Substitutions in a nanobody directed at a TfoX/Sxy family protein

Target, a TfoX/Sxy family protein from Pokkaliibacter (possibly a single domain): MALLPNLGPKSAALLAAIGITQAEQIAELGAVGVYHRLEQAGMKVSLNLLWAMAAGLQQRHWTALTASEKARLLMELEEWREWQRMSHAAADSGDT

Starting nanobody, numbered sequentially along the chain: EVQLVESGGGLVQAGGSLRLSCVASGIIFRSRLNAWYRQPPGNERDWVATIARGTILLADSVKGRFTVSRDNAKNTLYLQMNSLEPEDTATYYCWDNRNRIWGQGTLVTVSS

Predicted complex (target, then binder):
Amino acid sequence: MALLPNLGPKSAALLAAIGITQAEQIAELGAVGVYHRLEQAGMKVSLNLLWAMAAGLQQRHWTALTASEKARLLMELEEWREWQRMSHAAADSGDT
Amino acid sequence: EVQLVESGGGLVQAGGSLRLSCVASGIIFRSRLNAWYRQPPGNERDWVATIARGTILLADSVKGRFTVSRDNAKNTLYLQMNSLEPEDTATYYCWDNRNRIWGQGTLVTVSS
């Protein structure tokens, strides 16, 4: 059972390592949610995997993803990363 | 309170260049997602450029002509606009994703 368009064996193995083996799981979490889980698990993944999953969920080749769509995905990813800092004042806001 | 202030807009002839600045107060830009948007007269606000940790993205319509950067020492976001075209005429807005705020905008008018 193929996970999604644009995903090869290496990507599938990374996803399986965090318990993601079905396209439905990726659709439920969303591409950004899955990508963030890979980050949290310590996997070294490139943004190309994020593009591949986002496009694949729409049955599009990853090269068809526009720069605007990528910018929206990055905004969503930054929201997940901010949330994971547990809403603590980050070092870049300057207070202790 | 957090505030973003754009400057550097004006009237320029086609083929010309402008550099827009966005100075932040009450926040630090370093390592955050910031963006430039523009709103052409009578149209919706369109995405132009994003800068985030390790990543710069540009809209296809400005790729190769515009660049985005940050100067952490001055807490300033820049948009360098080269080879300007009449279609670039718009009010340009700075965006800070963490605080979800816009600046007041700076008008760019490109004449043919």

All structures, and the effect of each sequence change on binding, were computed rather than measured.

Design 1. I28T, L33D and L58I together were predicted to be strongly unfavorable for binding, and the starting nanobody remained the running best. The variant could not be placed reliably on the target. Binder Leu33, in CDR1, had packed against Leu74, Met75 and Glu78 of a target helix, whereas Ile28 had made no steady contact and Leu58 had only grazed target Ala67. Putting a carboxylate against nonpolar side chains and beside a glutamate was the likeliest cause, although it was not tested alone.

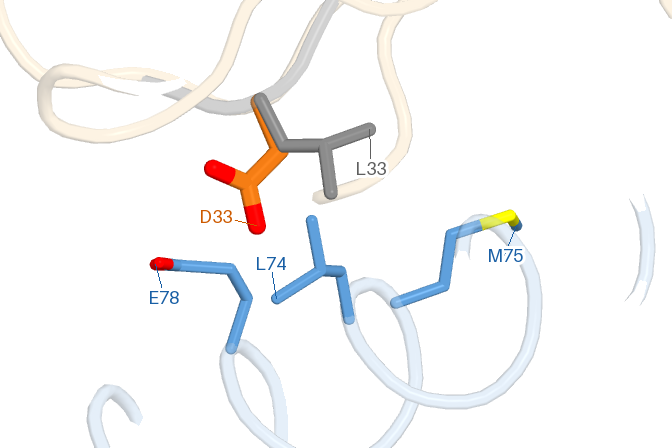
L33D, laid onto the earlier design's pose, near target Leu74, Met75 and Glu78, with the old side chain gray, the new one orange and target residues blue. These views use one predicted model apiece and draw its polar contacts as dashes; the text counts only contacts that most of the models share.

Design 2. L33F with R53P gave a much worse predicted binder, with no dependable binding geometry. Phenylalanine kept position 33 hydrophobic but may have been too bulky for the space leucine filled. In CDR2, proline relieved the like-charge approach of Arg53 to target Arg85, but it also restricts the backbone and may have distorted the loop.

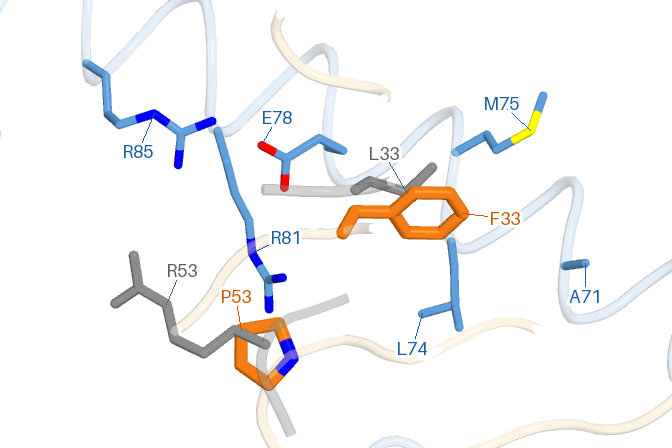
L33F and R53P with target Ala71, Leu74, Met75, Glu78, Arg81 and Arg85.

Design 3. The S31P, R32Y, L33P form was predicted to grip the target far less tightly, and its position was uncertain. Binder Ser31 had made no steady contact, but Arg32, though close to target Arg85, had formed a salt bridge with target Glu82. The substitutions removed that charge along with the Leu33 side chain, and two prolines so close together could also have reshaped CDR1.

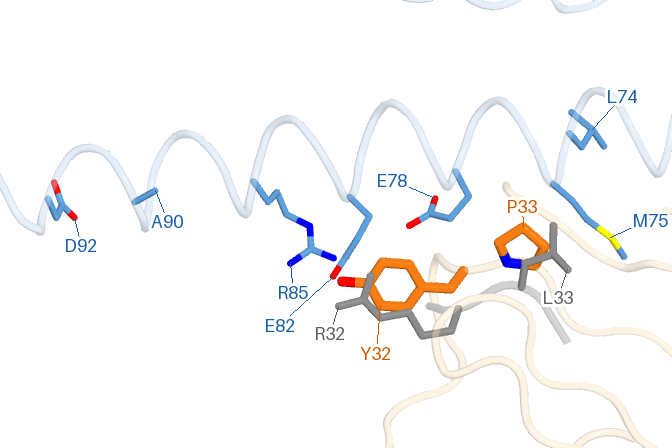
L33P and R32Y with target residues including Leu74, Met75, Glu78, Glu82 and Arg85.

Design 4. Under L33F, R53Y and R100H, predicted affinity went down, and no reliable complex emerged. Arg100, in CDR3, had formed a salt bridge with target Glu79, which a mostly neutral histidine would be unlikely to sustain. Phe33 had now appeared in two weaker designs, which suggested a poor fit, but the accompanying substitutions could have contributed each time.

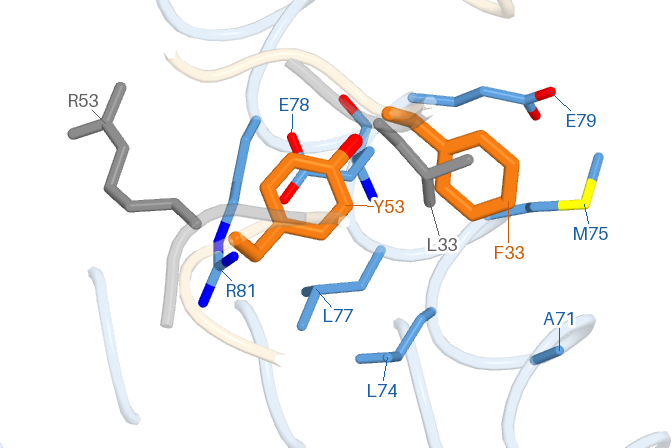
L33F and R53Y, laid onto the earlier design's pose, with target residues including Leu74, Met75, Glu78 and Arg81.

Design 5. N97F with R100K was predicted to be about neutral for binding and was not carried forward. In CDR3, Asn97 had packed only on target Met75, while the larger Phe97 also reached Glu78 and Glu79. Lys100, however, did not maintain the salt bridge to target Glu79. Binder Arg32 also no longer lay close to target Arg85. Added packing and a lost ion pair may have offset one another.

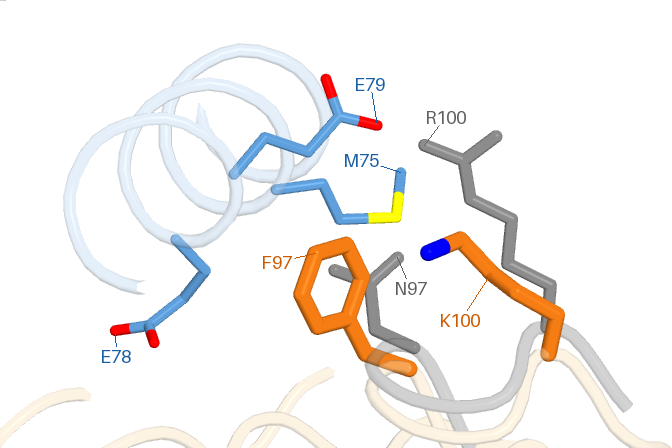
N97F and R100K with target Met75, Glu78 and Glu79.

Design 6. R30K with N97L yielded a better predicted binder, which became the running best. Position 30, in CDR1, made no steady target contact as either arginine or lysine. Leu97 packed on target Met75, as Asn97 had, so its partner was unchanged. A hydrocarbon side chain plausibly suited the nonpolar methionine better than an amide did, although this design did not separate the two substitutions.

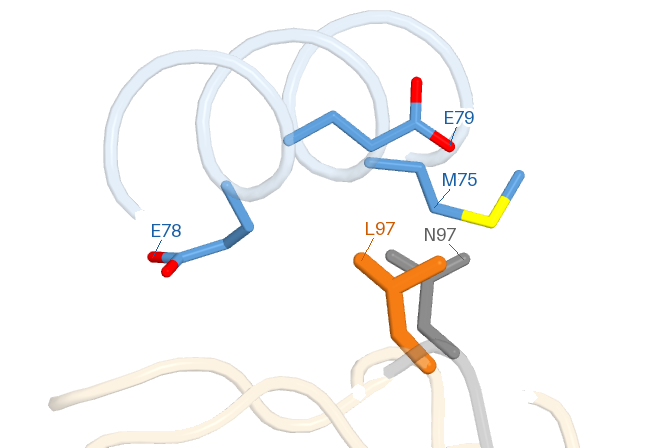
N97L with target Met75, Glu78 and Glu79.

Design 7. The L97V, R98L form was modelled as gripping far less tightly than the running best and could not be positioned with confidence. Binder Arg98 had both packed against target Glu82 and formed a salt bridge with it, despite lying near target Arg85. Leucine could not supply that charge, and the shorter valine at 97 may have reached target Met75 less well.

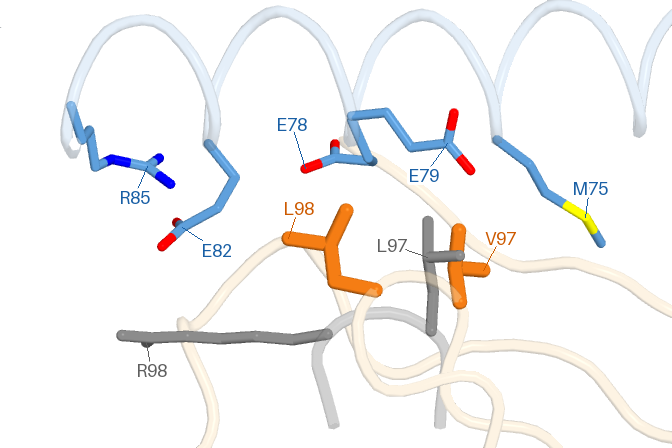
L97V and R98L with target Met75, Glu78, Glu79, Glu82 and Arg85.

Design 8. Under F29L, T55V and R100K, expected affinity fell. Position 29 made no steady contact before or after, and Val55 in CDR2 packed on target Leu47 and Leu74 as threonine had. Lys100 only brushed target Glu79, where arginine had formed a salt bridge. Elsewhere, binder Arg53 lost the salt bridge to target Glu78 and the packing on Arg81 that it had in the running best. The loss of these ion pairs probably outweighed new packing of binder Leu97 on Glu78.

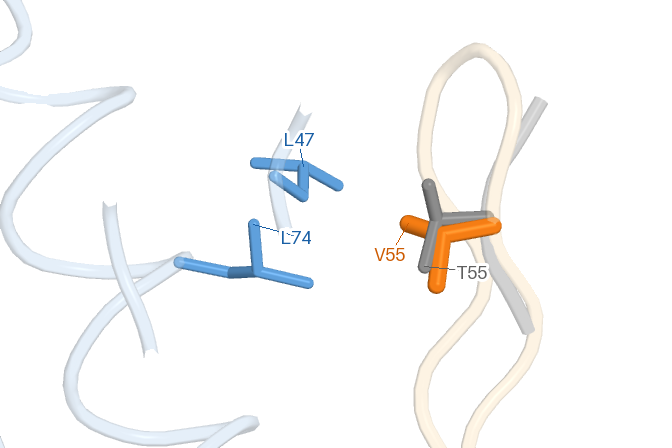
T55V with target Leu47 and Leu74.

Design 9. R53M with T55L was unfavorable for predicted binding. Met53 packed on target Leu77 and Arg81 without arginine's charge repulsion, but gave up the salt bridge to Glu78. Leu55, despite its size, made only glancing contact with target Leu47, Trp51 and Leu74. Binder Leu57 lost its packing on Leu74, while Leu97 gained packing on Glu78. The ion pair at 53 may have been worth its repulsive cost, or the poorer packing in CDR2 may have been responsible.

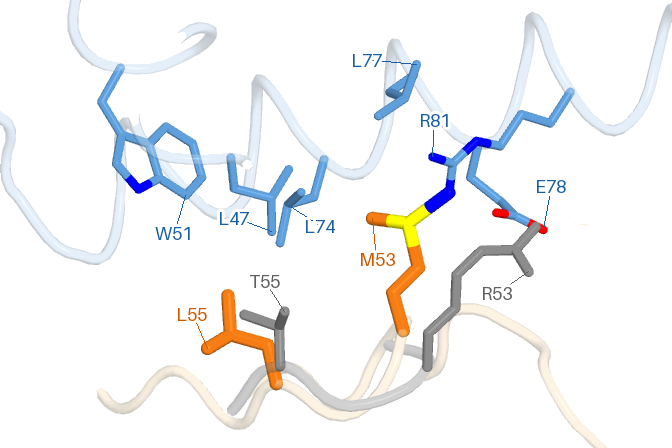
R53M and T55L with target Leu47, Trp51, Leu74, Leu77, Glu78 and Arg81.

Design 10. T50V, A52L and L58I, all in CDR2, produced a better computed binder and the new running best. Thr50 had scarcely reached target Ala71, whereas Val50 packed on Met75. Ala52 had grazed target Leu74, whereas Leu52 packed on both Leu74 and Glu78. Ile58, like leucine, only skimmed target Ala67. Binder Leu97 gained packing on Glu78, while Arg53 and Leu57 stopped packing on target Arg81 and Leu74, respectively. Fuller nonpolar coverage of the helix by positions 50 and 52 was a reasonable explanation for the gain.

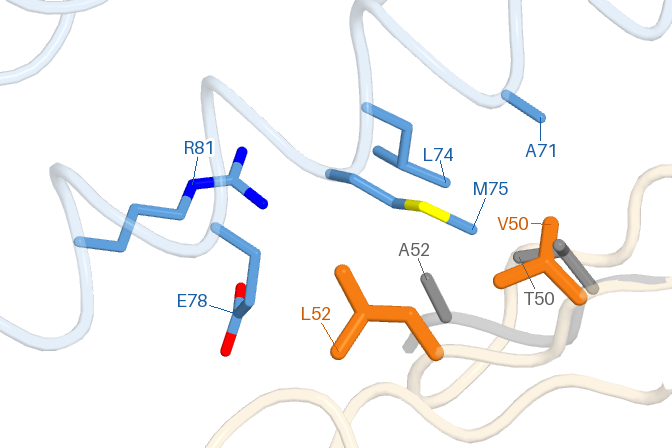
A52L and T50V with target Ala71, Leu74, Met75, Glu78 and Arg81.

Design 11. The L57Q, R98Y form was expected to hold the target much less tightly, and no trustworthy placement was found. Binder Leu57 had packed on target Lys70 and Ala71, where a polar glutamine would offer less hydrophobic surface. Tyr98 could not replace the salt bridge to target Glu82. As in design 7, removal of Arg98 accompanied a large loss, again alongside a second substitution.

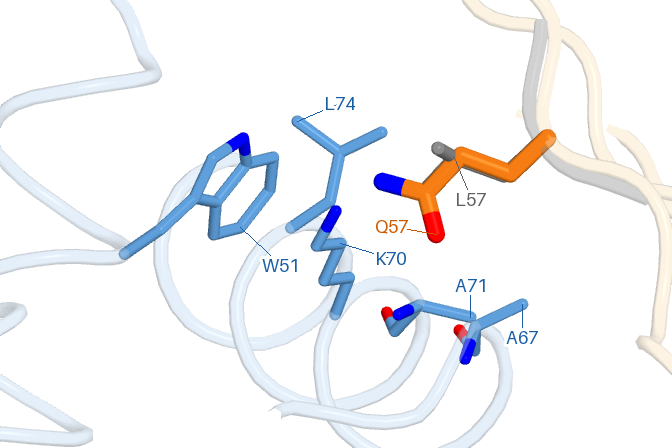
L57Q, laid onto the earlier design's pose, with target Trp51, Ala67, Lys70, Ala71 and Leu74.

Design 12. Under V50T and R100I, predicted affinity dropped sharply and the binding geometry became uncertain. Threonine put a hydroxyl where Val50 had packed on target Met75, and isoleucine removed the charge that had paired with target Glu79. Earlier designs had been placed reliably with Thr50, so R100I was the stronger suspect, though the neighboring CDR2 residues had since changed.

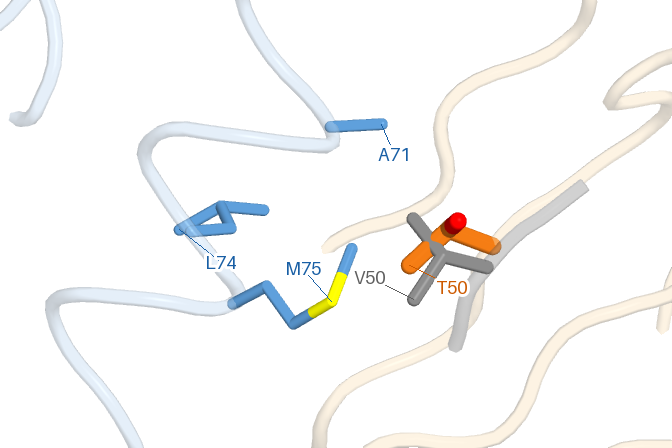
V50T with target Ala71, Leu74 and Met75.

Design 13. N99D with R100K was predicted to be favorable for binding and became the running best. Unlike in designs 5 and 8, Lys100 kept the salt bridge to target Glu79, and binder Trp95 gained packing on target Met75. Position 99 made no steady target contact as either asparagine or aspartate. Asp99 may have helped to arrange CDR3 so that the shorter lysine could reach its partner, but the contacts did not establish this.

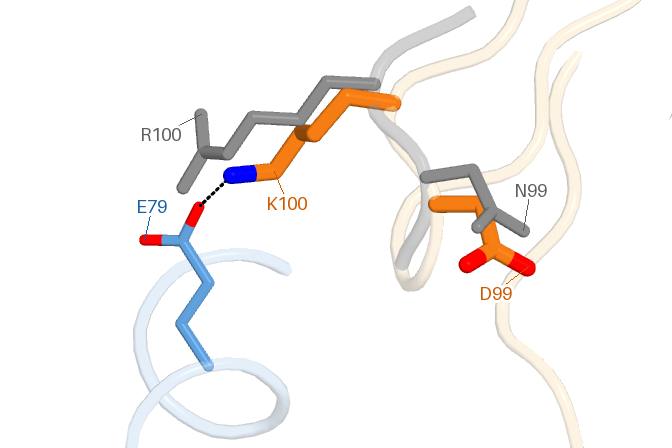
R100K and N99D with target Glu79.

Design 14. V50F with R53Q made a much worse binder in the prediction. Phe50 packed on target Ala71 and Leu74 in addition to Met75, but binder Leu33 lost its packing on Leu74, possibly crowded by the ring. Gln53 made no steady contact, shedding both the repulsion from target Arg81 and the salt bridge to Glu78. Broader contact at position 50 did not compensate for whatever these changes cost.

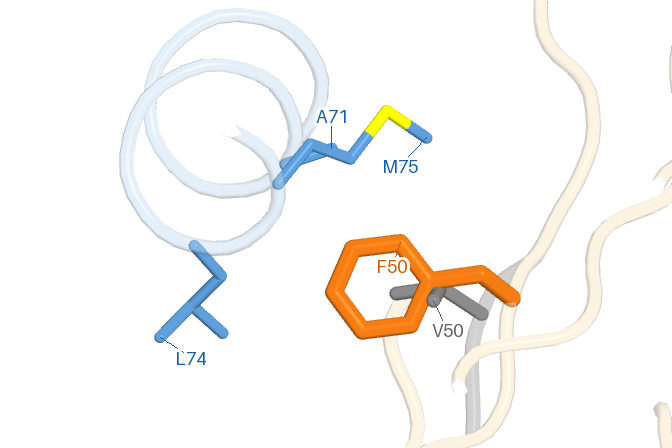
V50F with target Ala71, Leu74 and Met75.

Design 15. The T55Y, L57A form had a far looser predicted grip and no well-defined position on the target. Binder Thr55 had packed on target Leu47, and tyrosine may have been too large there. Alanine removed most of the side chain with which Leu57 had covered target Lys70 and Ala71. Either change could have unseated CDR2.

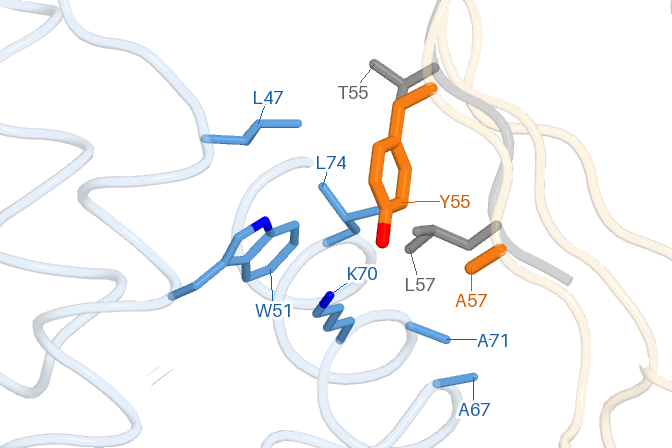
T55Y and L57A with target Leu47, Trp51, Ala67, Lys70, Ala71 and Leu74.

Design 16. Under T55I and L97N, computed affinity declined. Ile55 retained the packing on target Leu47. Leu97 had by now spanned target Met75, Glu78 and Glu79, whereas the restored asparagine contacted only Met75, packing on it and hydrogen bonding to its backbone. Binder Val50 and Trp95 both lost their packing on Met75. Together with design 6, this suggested that nonpolar packing around the methionine was worth more than the hydrogen bond.

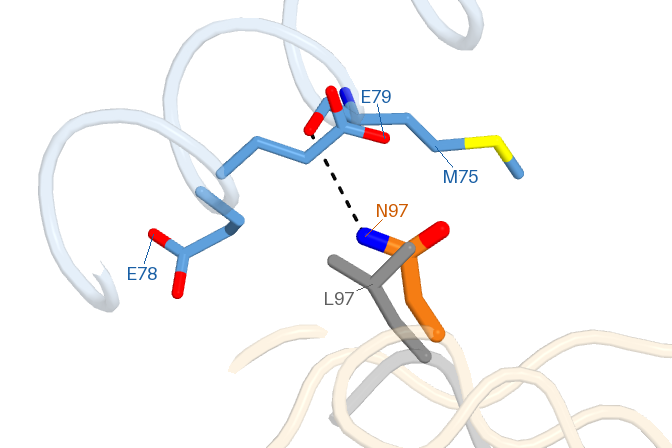
L97N with target Met75, Glu78 and Glu79.

Design 17. T55L, I58L and W95Y together were predicted to be strongly unfavorable for binding. Leu55 packed on target Leu74 rather than on Leu47, and position 58 still only grazed target Ala67. In CDR3, Tyr95 made no steady contact where tryptophan had packed on target Met75. The smaller, more polar ring may have left the methionine less well covered, although Leu55 had also appeared in the weaker design 9.

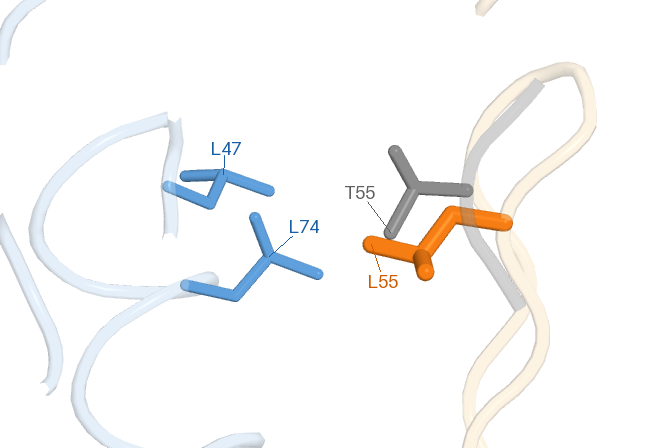
T55L with target Leu47 and Leu74.

The best design overall was design 13, which carried R30K, T50V, A52L, L58I, N97L, N99D and R100K. It had a confidently modelled interface and was predicted to bind far better than the starting nanobody.

Final sequence: EVQLVESGGGLVQAGGSLRLSCVASGIIFKSRLNAWYRQPPGNERDWVAVILRGTILIADSVKGRFTVSRDNAKNTLYLQMNSLEPEDTATYYCWDLRDKIWGQGTLVTVSS

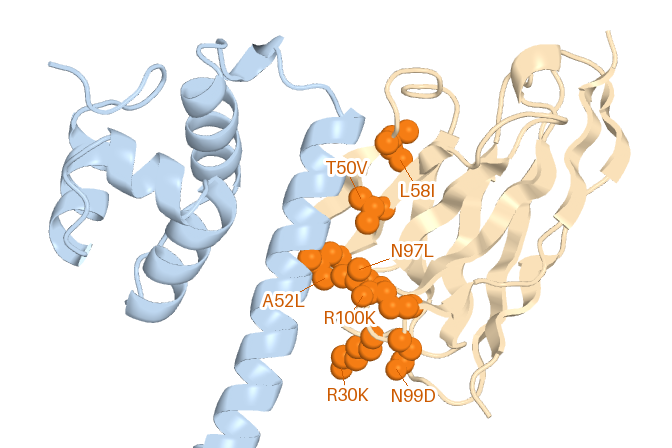
The final complex, with the target pale blue, the binder pale orange and side chains that differ from the start shown as orange spheres.

The predictions favored a binder that covered the target helix around Leu74 and Met75 with nonpolar side chains. Medium-sized aliphatic residues suited binder positions 33, 50, 52 and 97 (leucine, valine, leucine and leucine), with Trp95 adding to the packing on Met75. Further along, binder Leu57 covered target Lys70 and Ala71, and Thr55 met target Leu47. Two framework residues that were never varied completed this side: binder Trp47 packed on target Ala67, Ser68 and Ala71, and binder Asp60 hydrogen bonded to the Ala67 backbone.

The predictions also favored positive charges facing the glutamates of the helix. Binder Arg53 paired with target Glu78, Arg98 with Glu82 and Lys100 with Glu79, and the first two were tolerated despite nearby target Arg81 and Arg85. Lysine at 100 held its salt bridge only in designs that also carried Asp99.

The changes to avoid were those that neutralized positions 53, 98 or 100, replaced Leu33 with a charged, aromatic or proline residue, put phenylalanine at 50, made Leu57 polar or small, or shrank Trp95 or Leu97. No design with a more hydrophobic or larger residue at 55 improved on the running best. Because every design combined substitutions, these preferences are inferences from recurring outcomes and modelled contacts.